A phenylalanine near the end of the target chain offers its aromatic ring to an incoming binder, on a helix that mixes greasy side chains with arginines. The target is a Crp/Fnr family transcriptional regulator from Lichenibacterium, possibly just one domain of it, and the binder is a helical miniprotein of 67 residues. All structures and binding outcomes here are computed predictions, not measurements.

Target sequence: MALGQDIDRLRRLPVFACLDAEALTLVAFSAQARRLPAGHVLFRRGEVADAAVLLATGMLALDEETEDRLSVSWALAGTLLNETALFAPGMQTVTATAQEACTVVAVPHTLMMRVLEVHPGNAEPLRRYWADRLGRRLAGFRSEVRP

Starting binder sequence: MKKSEKKNKLRKLFIKVFFPDDYNDKDVDKMTDDEVEKVVKRFSSFFYWVLGLNLDELIKEIEEIID

This is the structural model for those sequences.
Amino acid sequence: MALGQDIDRLRRLPVFACLDAEALTLVAFSAQARRLPAGHVLFRRGEVADAAVLLATGMLALDEETEDRLSVSWALAGTLLNETALFAPGMQTVTATAQEACTVVAVPHTLMMRVLEVHPGNAEPLRRYWADRLGRRLAGFRSEVRP
Amino acid sequence: MKKSEKKNKLRKLFIKVFFPDDYNDKDVDKMTDDEVEKVVKRFSSFFYWVLGLNLDELIKEIEEIID
Repeated sequence: MALGQDIDRLRRLPVFACLDAEALTLVAFSAQARRLPAGHVLFRRGEVADAAVLLATGMLALDEETEDRLSVSWALAGTLLNETALFAPGMQTVTATAQEACTVVAVPHTLMMRVLEVHPGNAEPLRRYWADRLGRRLAGFRSEVRP
Repeated sequence: MKKSEKKNKLRKLFIKVFFPDDYNDKDVDKMTDDEVEKVVKRFSSFFYWVLGLNLDELIKEIEEIID
């Protein structure tokens, strides 16, 4: 996959759109592209989640395994999985399986932290991005409770 | 309600409000006290970086809304 295509795909995602050109290029250059054949499991529920994963091509089944029934949804090309794990590693809450041949681009938490170390001016736009998102969630909750 | 039960309910509500993309409501409702603590701890440094608030301050914001 060409570096320019990775940059373009990443820039379309709001979290990576916060980065200046140099930081985004470093992410794109250092990110881990992988091909997954149909039926291959990308990650399982309960495993460590320490990377955001862009589905560049193909389709993933996401199985939440809720209650006594399997609950399956779909991720399509352009979807970013595990965005929060990019900044706060945790555990996978779904099993992701390739429904067809896929290409994925993984951006590890450690890569993101290194990019911010090398290009520290990018930290504030990312902080503002998250502050706005979390603030909107709190405001939405407040509006629901106190109309 | 016991103080520990109220604290746990507020922590579950915090997860539902702030991380709906990470955890569905059914999974949160079924979390044990230990699981809730792990999730809250996962986000403590992140929230301090983003908002300048520690977890107790954030949970108090939720409590003030529902009280």

That phenylalanine is the target's Phe141. In the starting model it is surrounded by the binder's Leu13 and Val17, from the first helix, and Ile62, Ile65 and Ile66, from the fourth. The binder's loop after the first helix reaches the target's Arg133, Arg137 and Thr84, while its third helix lies across the target's Phe87, Ala88 and Trp130. Each candidate makes one edit to the best design so far and is compared with it.

The first candidate is Leu51→Phe, in the binder's third helix, and the predicted call is better. Leucine here touches the target's Ala131; phenylalanine keeps that contact and also reaches Leu134. A larger, flat side chain plausibly covers more of this nonpolar surface and shields it from water. The edit is carried forward.

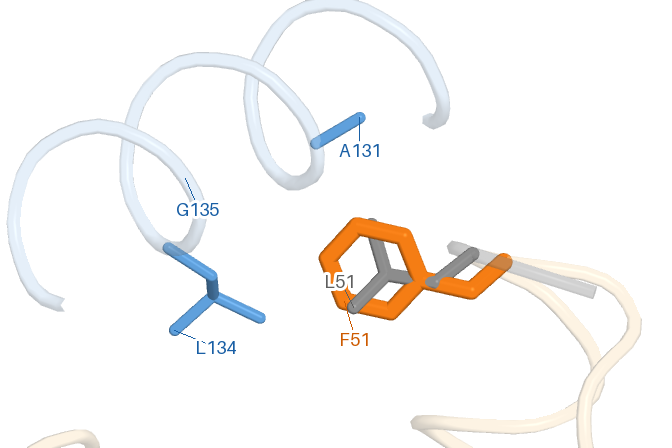
Leu51→Phe beside the target's Ala131, Leu134 and Gly135, with the old side chain in gray, the new one in orange and target residues in blue. These views use one predicted model apiece and draw its polar contacts as dashes; a bond that most other predictions lack is treated as absent in the text.

Edited by Lys26→Arg, in its second helix, the binder is expected to bind about as strongly as before. The lysine has no lasting contact with the target, and the arginine comes near the target's Arg69. Like charges repel, but any penalty seems small, perhaps because flexible side chains can turn toward water. Lys26 stays.

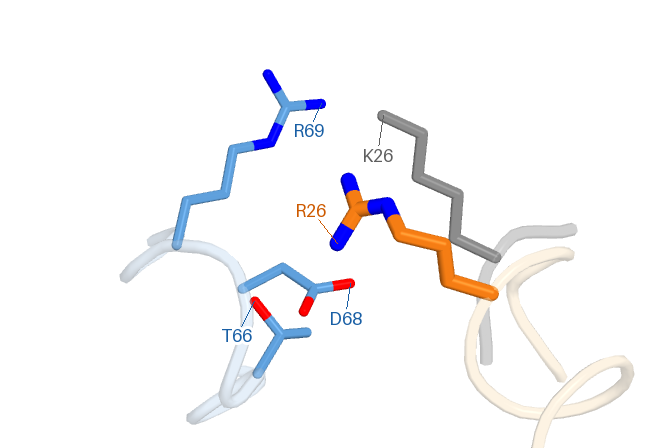
Lys26→Arg with the target's Thr66, Asp68 and Arg69.

Next door, the Asp27→Gln variant gains predicted affinity. The aspartate, which pairs with the target's Arg45 in the starting model, only grazes the target's Thr66 in the best design so far. Glutamine brushes the target's Glu64 and Thr93 instead, and the binder's Arg42 loses a contact with Ala88. Removing a negative charge near a target glutamate may help, but such faint contacts do not really explain the gain. Gln27 joins Phe51 in the best design so far.

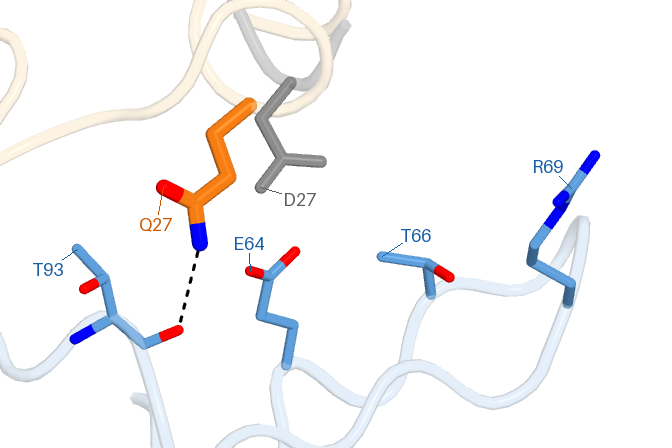
Asp27→Gln with the target's Glu64, Thr66, Arg69 and Thr93.

For Leu53→Met, in the loop after the binder's third helix, the computed call is strongly unfavorable. Leucine rests against the target's Arg127, whereas methionine finds no stable partner. An arginine has a hydrocarbon stem beneath its charged tip, and a compact, branched leucine may settle against it better than a flexible methionine does. The binder keeps Leu53.

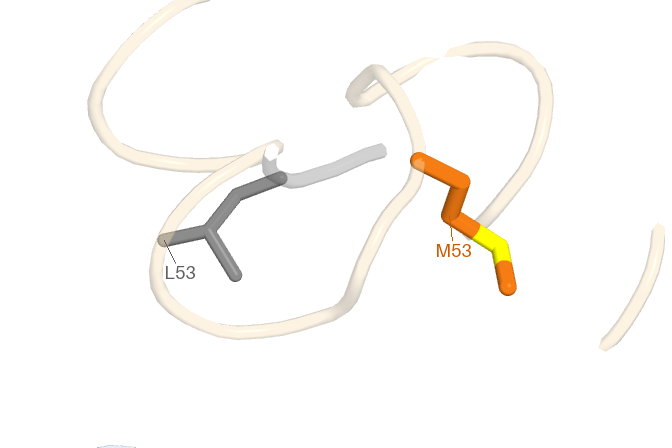
Leu53→Met, with the old binder laid onto the new pose and no target residue near enough to be drawn.

The predicted effect of Asp25→Ser, in the second helix, is neutral. Neither side chain makes sustained contact with the target. Elsewhere the binder's Arg42 gains a hydrogen bond to the target's Thr84, and its Phe46 meets Leu134, without a clear benefit. New contacts in a model do not necessarily add up to a better design, and the edit is not kept.

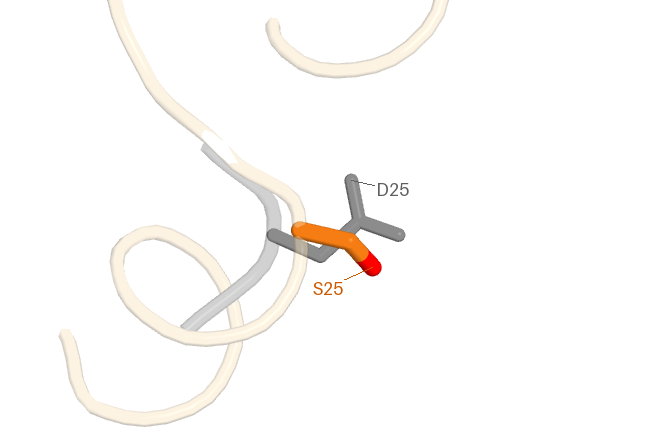
Asp25→Ser, with no target residue close enough to be drawn.

With Arg42→Met, in the third helix, the predicted call is much worse. Arginine lies along the target's Pro89 and Gly90 and hydrogen-bonds to the backbone of Ala88 and Pro89. Methionine preserves the nonpolar contact but cannot donate those bonds. The binder shifts: its Leu10 and Phe18 reach the target's Phe141, while its Ile65 comes away from Phe141, Arg142 and Val145. The arginine's hydrogen bonds probably help fix the position of the whole binder, and Arg42 is retained.

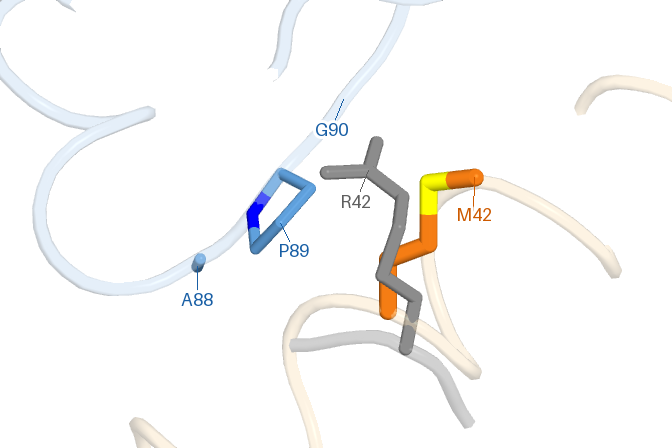
Arg42→Met against the target's Ala88, Pro89 and Gly90.

If the loop after the first helix is edited by Pro20→Met, the binder is expected to bind less strongly. Both residues lean on the target's Arg137, and the binder's Lys26 even gains a salt bridge to the target's Asp68. The contacts therefore do not account for the loss. Proline restricts the backbone, so one possibility is that it holds this loop in a useful shape. The proline remains.

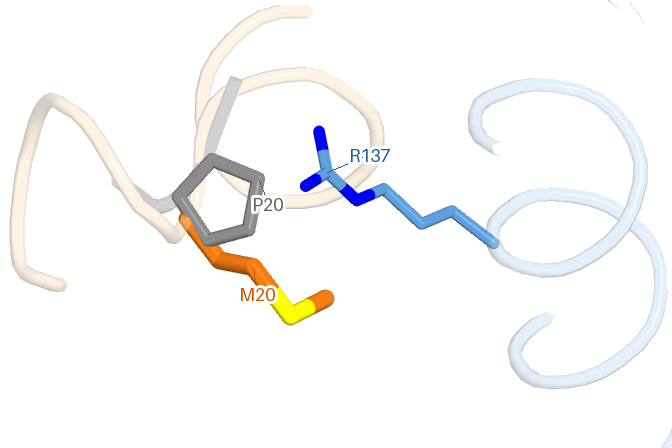
Pro20→Met next to the target's Arg137.

The Ile65→Asp variant, in the fourth helix, loses predicted affinity. Isoleucine nestles among the target's Phe141, Arg142 and Val145, with a backbone hydrogen bond to Arg146. Aspartate exchanges all this for a salt bridge to Arg142. The binder's Ile66 also leaves Phe141, while its first helix picks up contacts with Phe141, Glu144 and Val145. An exposed charge pair seems a poor replacement for well-fitted nonpolar surface, and the edit is dropped.

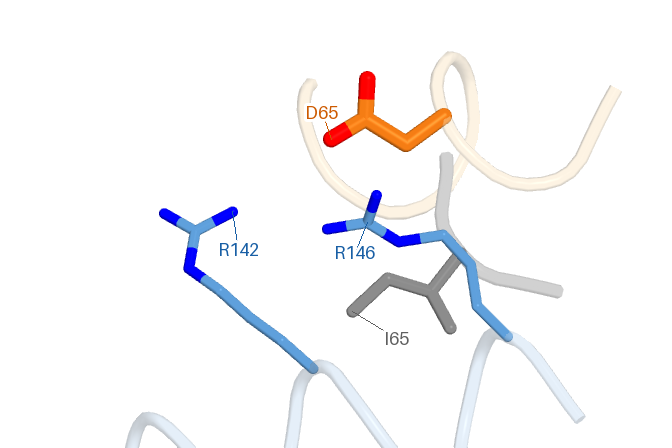
Ile65→Asp with the target's Arg142 and Arg146, the old binder laid onto the new pose.

Back in the loop, Pro20→Asp receives an unfavorable call in the prediction. Where proline simply lies against the target's Arg137, aspartate forms a salt bridge with it, which looks attractive on paper. Yet both a greasy and an acidic replacement fall short, which strengthens the inference that proline's shape is what counts. The binder's neighboring Asp21 also already offers that arginine a negative charge. Pro20 is kept.

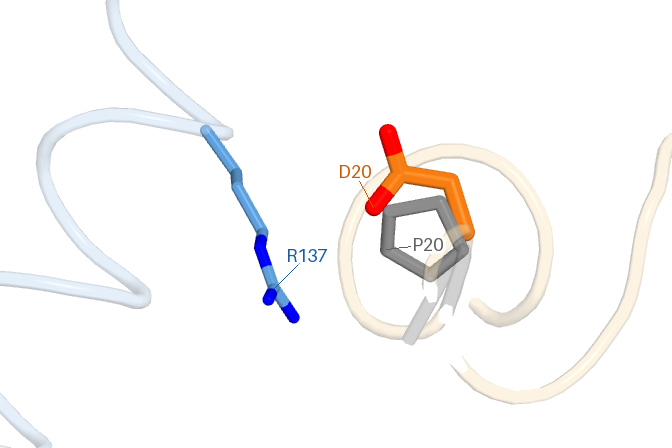
Pro20→Asp next to the target's Arg137.

The modelled effect of Ile65→Tyr on binding is strongly detrimental. Tyrosine still touches the target's Phe141, Arg142 and Val145, and it adds a hydrogen bond to Arg142. However, the backbone bond to Arg146 disappears, and the binder's Ile66 loses Phe141, just as with aspartate. The position seems to need isoleucine's size and shape to keep the end of this helix seated, so Ile65 stays.

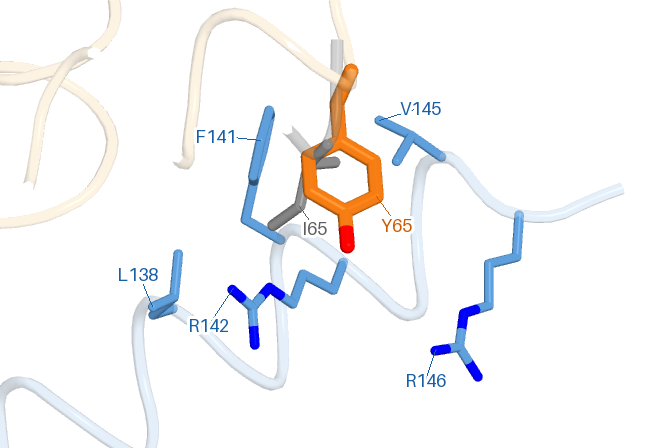
Ile65→Tyr among the target's Leu138, Phe141, Arg142, Val145 and Arg146.

For Asp22→Tyr, in the same loop as Pro20, the predicted call is much worse. Aspartate sits against the target's Thr84 and hydrogen-bonds to it. Tyrosine spreads over Thr84, Ala85, Ala88, Pro89 and Gly90 and forms hydrogen bonds to the backbone there, but the binder moves. Its Val17 loses the target's Phe141, its Phe18 loses Leu138 and its Pro20 loses Arg137, while Lys9, Leu10 and Phe14 make new contacts along that target helix. The ring probably wins its space at the expense of the wider fit. The aspartate is retained.

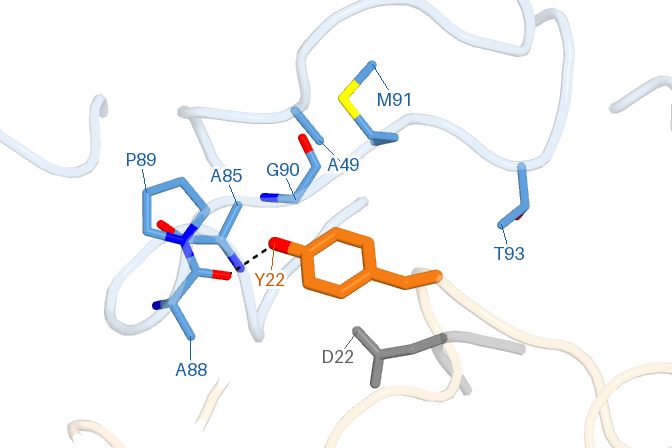
Asp22→Tyr with the target's Ala49, Ala85, Ala88, Pro89, Gly90, Met91 and Thr93.

Edited by Phe43→Asp, in the third helix, the binder is expected to bind far less strongly. Phenylalanine covers the target's Thr84 and Ala88, whereas aspartate only skims Pro89 and Gly90. The binder again slips, with Val17, Phe18 and Pro20 giving up the same contacts, and its Met1, Lys9 and Leu10 arriving near the target's Phe141 and Val145. A short, charged side chain is costly to take out of water and probably cannot fill the ring's space. Phe43 remains.

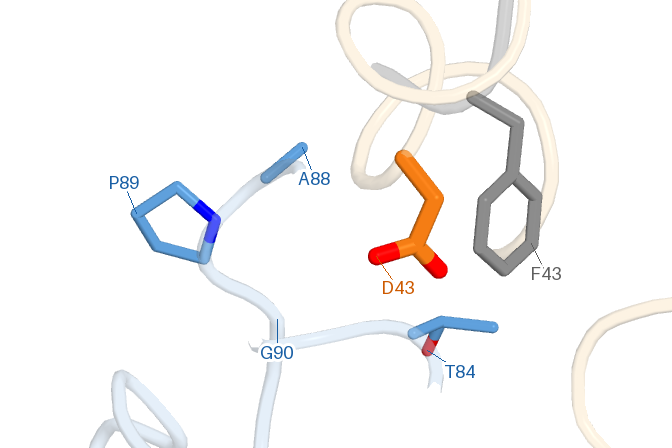
Phe43→Asp with the target's Thr84, Ala88, Pro89 and Gly90.

The Leu53→Phe variant loses affinity in the model. The ring gives up leucine's contact with the target's Arg127 and only grazes Leu138. The binder's Arg42 and Leu58 gain contacts with Ala88 and Leu138 respectively, but its Ile65 loses Phe141, Val145 and the backbone bond to Arg146. Methionine and phenylalanine are both hydrophobic and both miss Arg127, which suggests that leucine's particular shape matters. The edit is set aside.

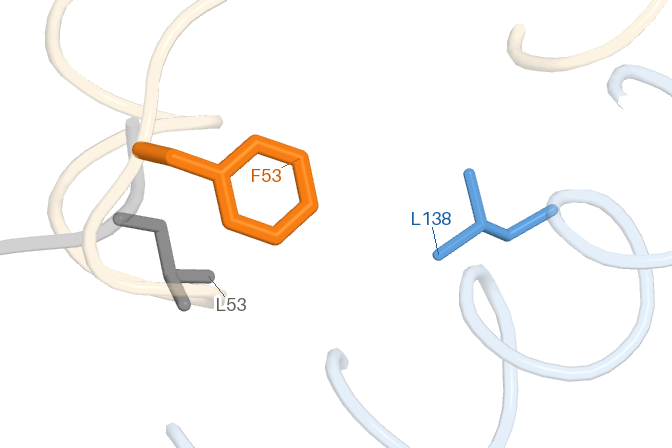
Leu53→Phe near the target's Leu138, with the old binder laid onto the new pose.

For Ile66→Phe, near the end of the fourth helix, the computed call is strongly unfavorable. Both side chains touch the target's Phe141, but with the ring in place the binder's Ile62 no longer does. Aromatic rings often pair well; here the newcomer may crowd out a neighbor in an already close-fitting cluster. Ile66 is kept.

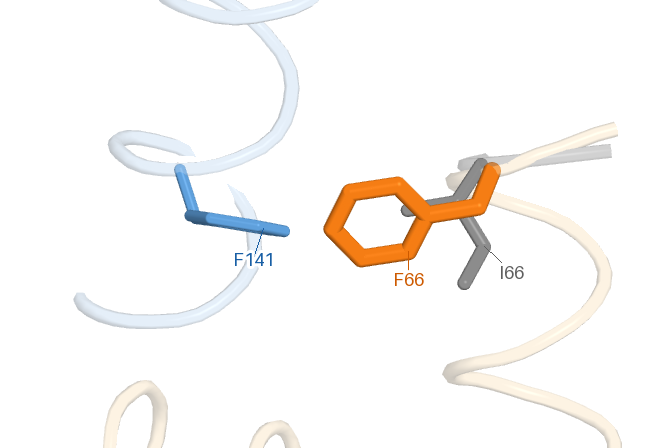
Ile66→Phe against the target's Phe141.

The predicted effect of Phe18→Ser, at the end of the first helix, is severely detrimental. The backbone hydrogen bond to the target's Arg137 survives, as it needs no particular side chain, but the contacts with Leu134 and Leu138 vanish. A new salt bridge from the binder's Lys26 to the target's Asp68 does not make up for them. Small, polar serine presumably leaves a gap over those leucines, and the phenylalanine stays.

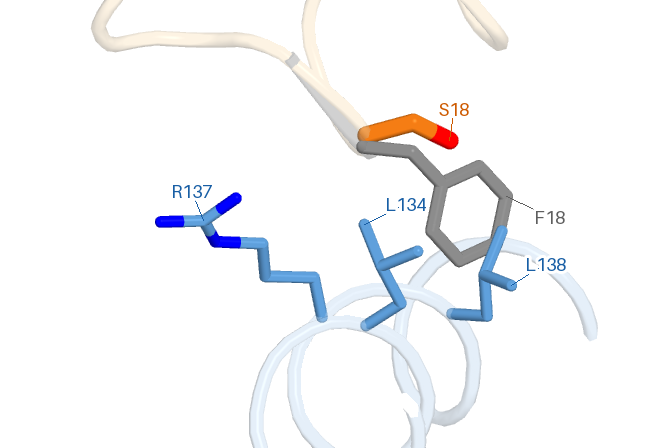
Phe18→Ser with the target's Leu134, Arg137 and Leu138.

With Glu61→Leu, in the fourth helix, the predicted call is no real difference. Glutamate lies against the target's Leu138 and forms a salt bridge with Arg142, while leucine makes only glancing contact with Leu138. That salt bridge appears to be dispensable, perhaps because water competes for both charges. With nothing gained, the edit is not adopted.

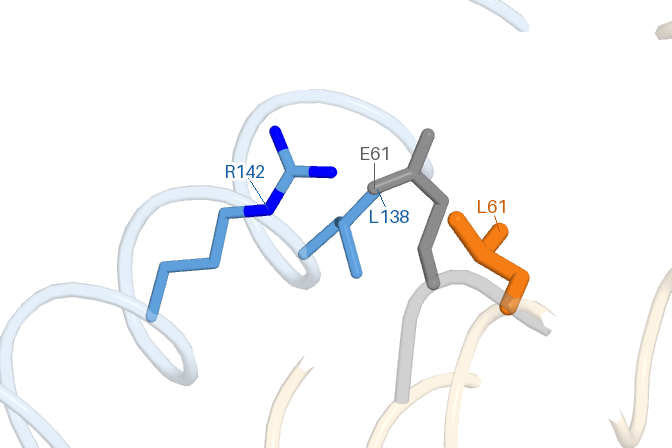
Glu61→Leu with the target's Leu138 and Arg142.

If edited by Ile66→Pro, the binder is expected to bind less strongly. Isoleucine touches the target's Phe141, but proline makes no persistent contact, and the binder's Ile65 also lets go of Phe141, Arg142 and Val145. The binder's Phe14 and Phe18 reach Phe141 instead, and its Leu13 meets Glu144. Proline lacks the backbone NH that a helix uses and may distort this last turn. Together with the phenylalanine result, this suggests a position suited to a medium-sized aliphatic side chain, and Ile66 remains.

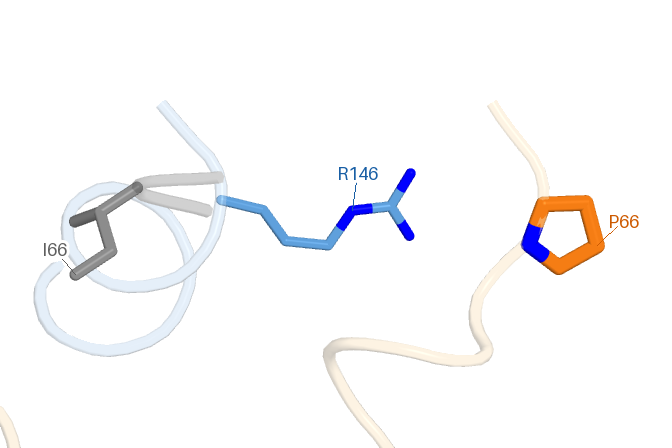
Ile66→Pro near the target's Arg146, with the old binder laid onto the new pose.

The best design overall carries Leu51→Phe and Asp27→Gln. It is predicted to bind better than the starting binder, and its interface is modelled with confidence. In this final model the binder's Phe51 lies among the target's Phe87, Leu126, Arg127 and Trp130, rather than beside Ala131 and Leu134, so the ring's exact seat is less certain than its predicted benefit.

Final binder sequence: MKKSEKKNKLRKLFIKVFFPDDYNDKQVDKMTDDEVEKVVKRFSSFFYWVFGLNLDELIKEIEEIID

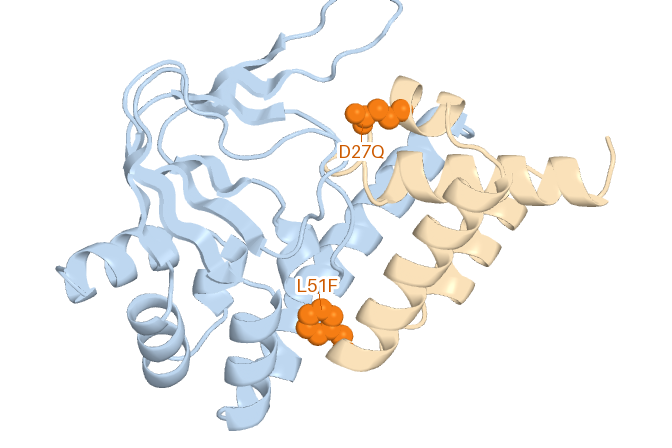
The whole final complex, with the target in pale blue, the binder in pale orange and the side chains that differ from the start as orange spheres.

For this target, the predictions favor well-fitted nonpolar contact held in place by polar anchors. Around the target's Phe141 and Val145, they favor branched aliphatic side chains, namely the binder's Ile65 and Ile66. They favor aromatic rings at binder position 18, over the target's Leu134 and Leu138, at position 43, over Thr84 and Ala88, and at position 51. Leucine suits binder position 53, against the target's Arg127, and proline suits position 20, against Arg137. The favored anchors are the binder's Arg42, bonded to the backbone of the target's Ala88 and Pro89, and its Asp22, bonded to Thr84. At binder position 27, neutral glutamine is preferred to aspartate, while positions 25, 26 and 61 tolerate the edits tried.

The predictions argue against putting bulky rings at binder positions 22, 53, 65 or 66, replacing the interface phenylalanines at 18 and 43 with small polar residues, or placing proline at the end of the fourth helix. Although the site is rich in arginines, they also disfavor trading a snug nonpolar contact for a salt bridge to one of them.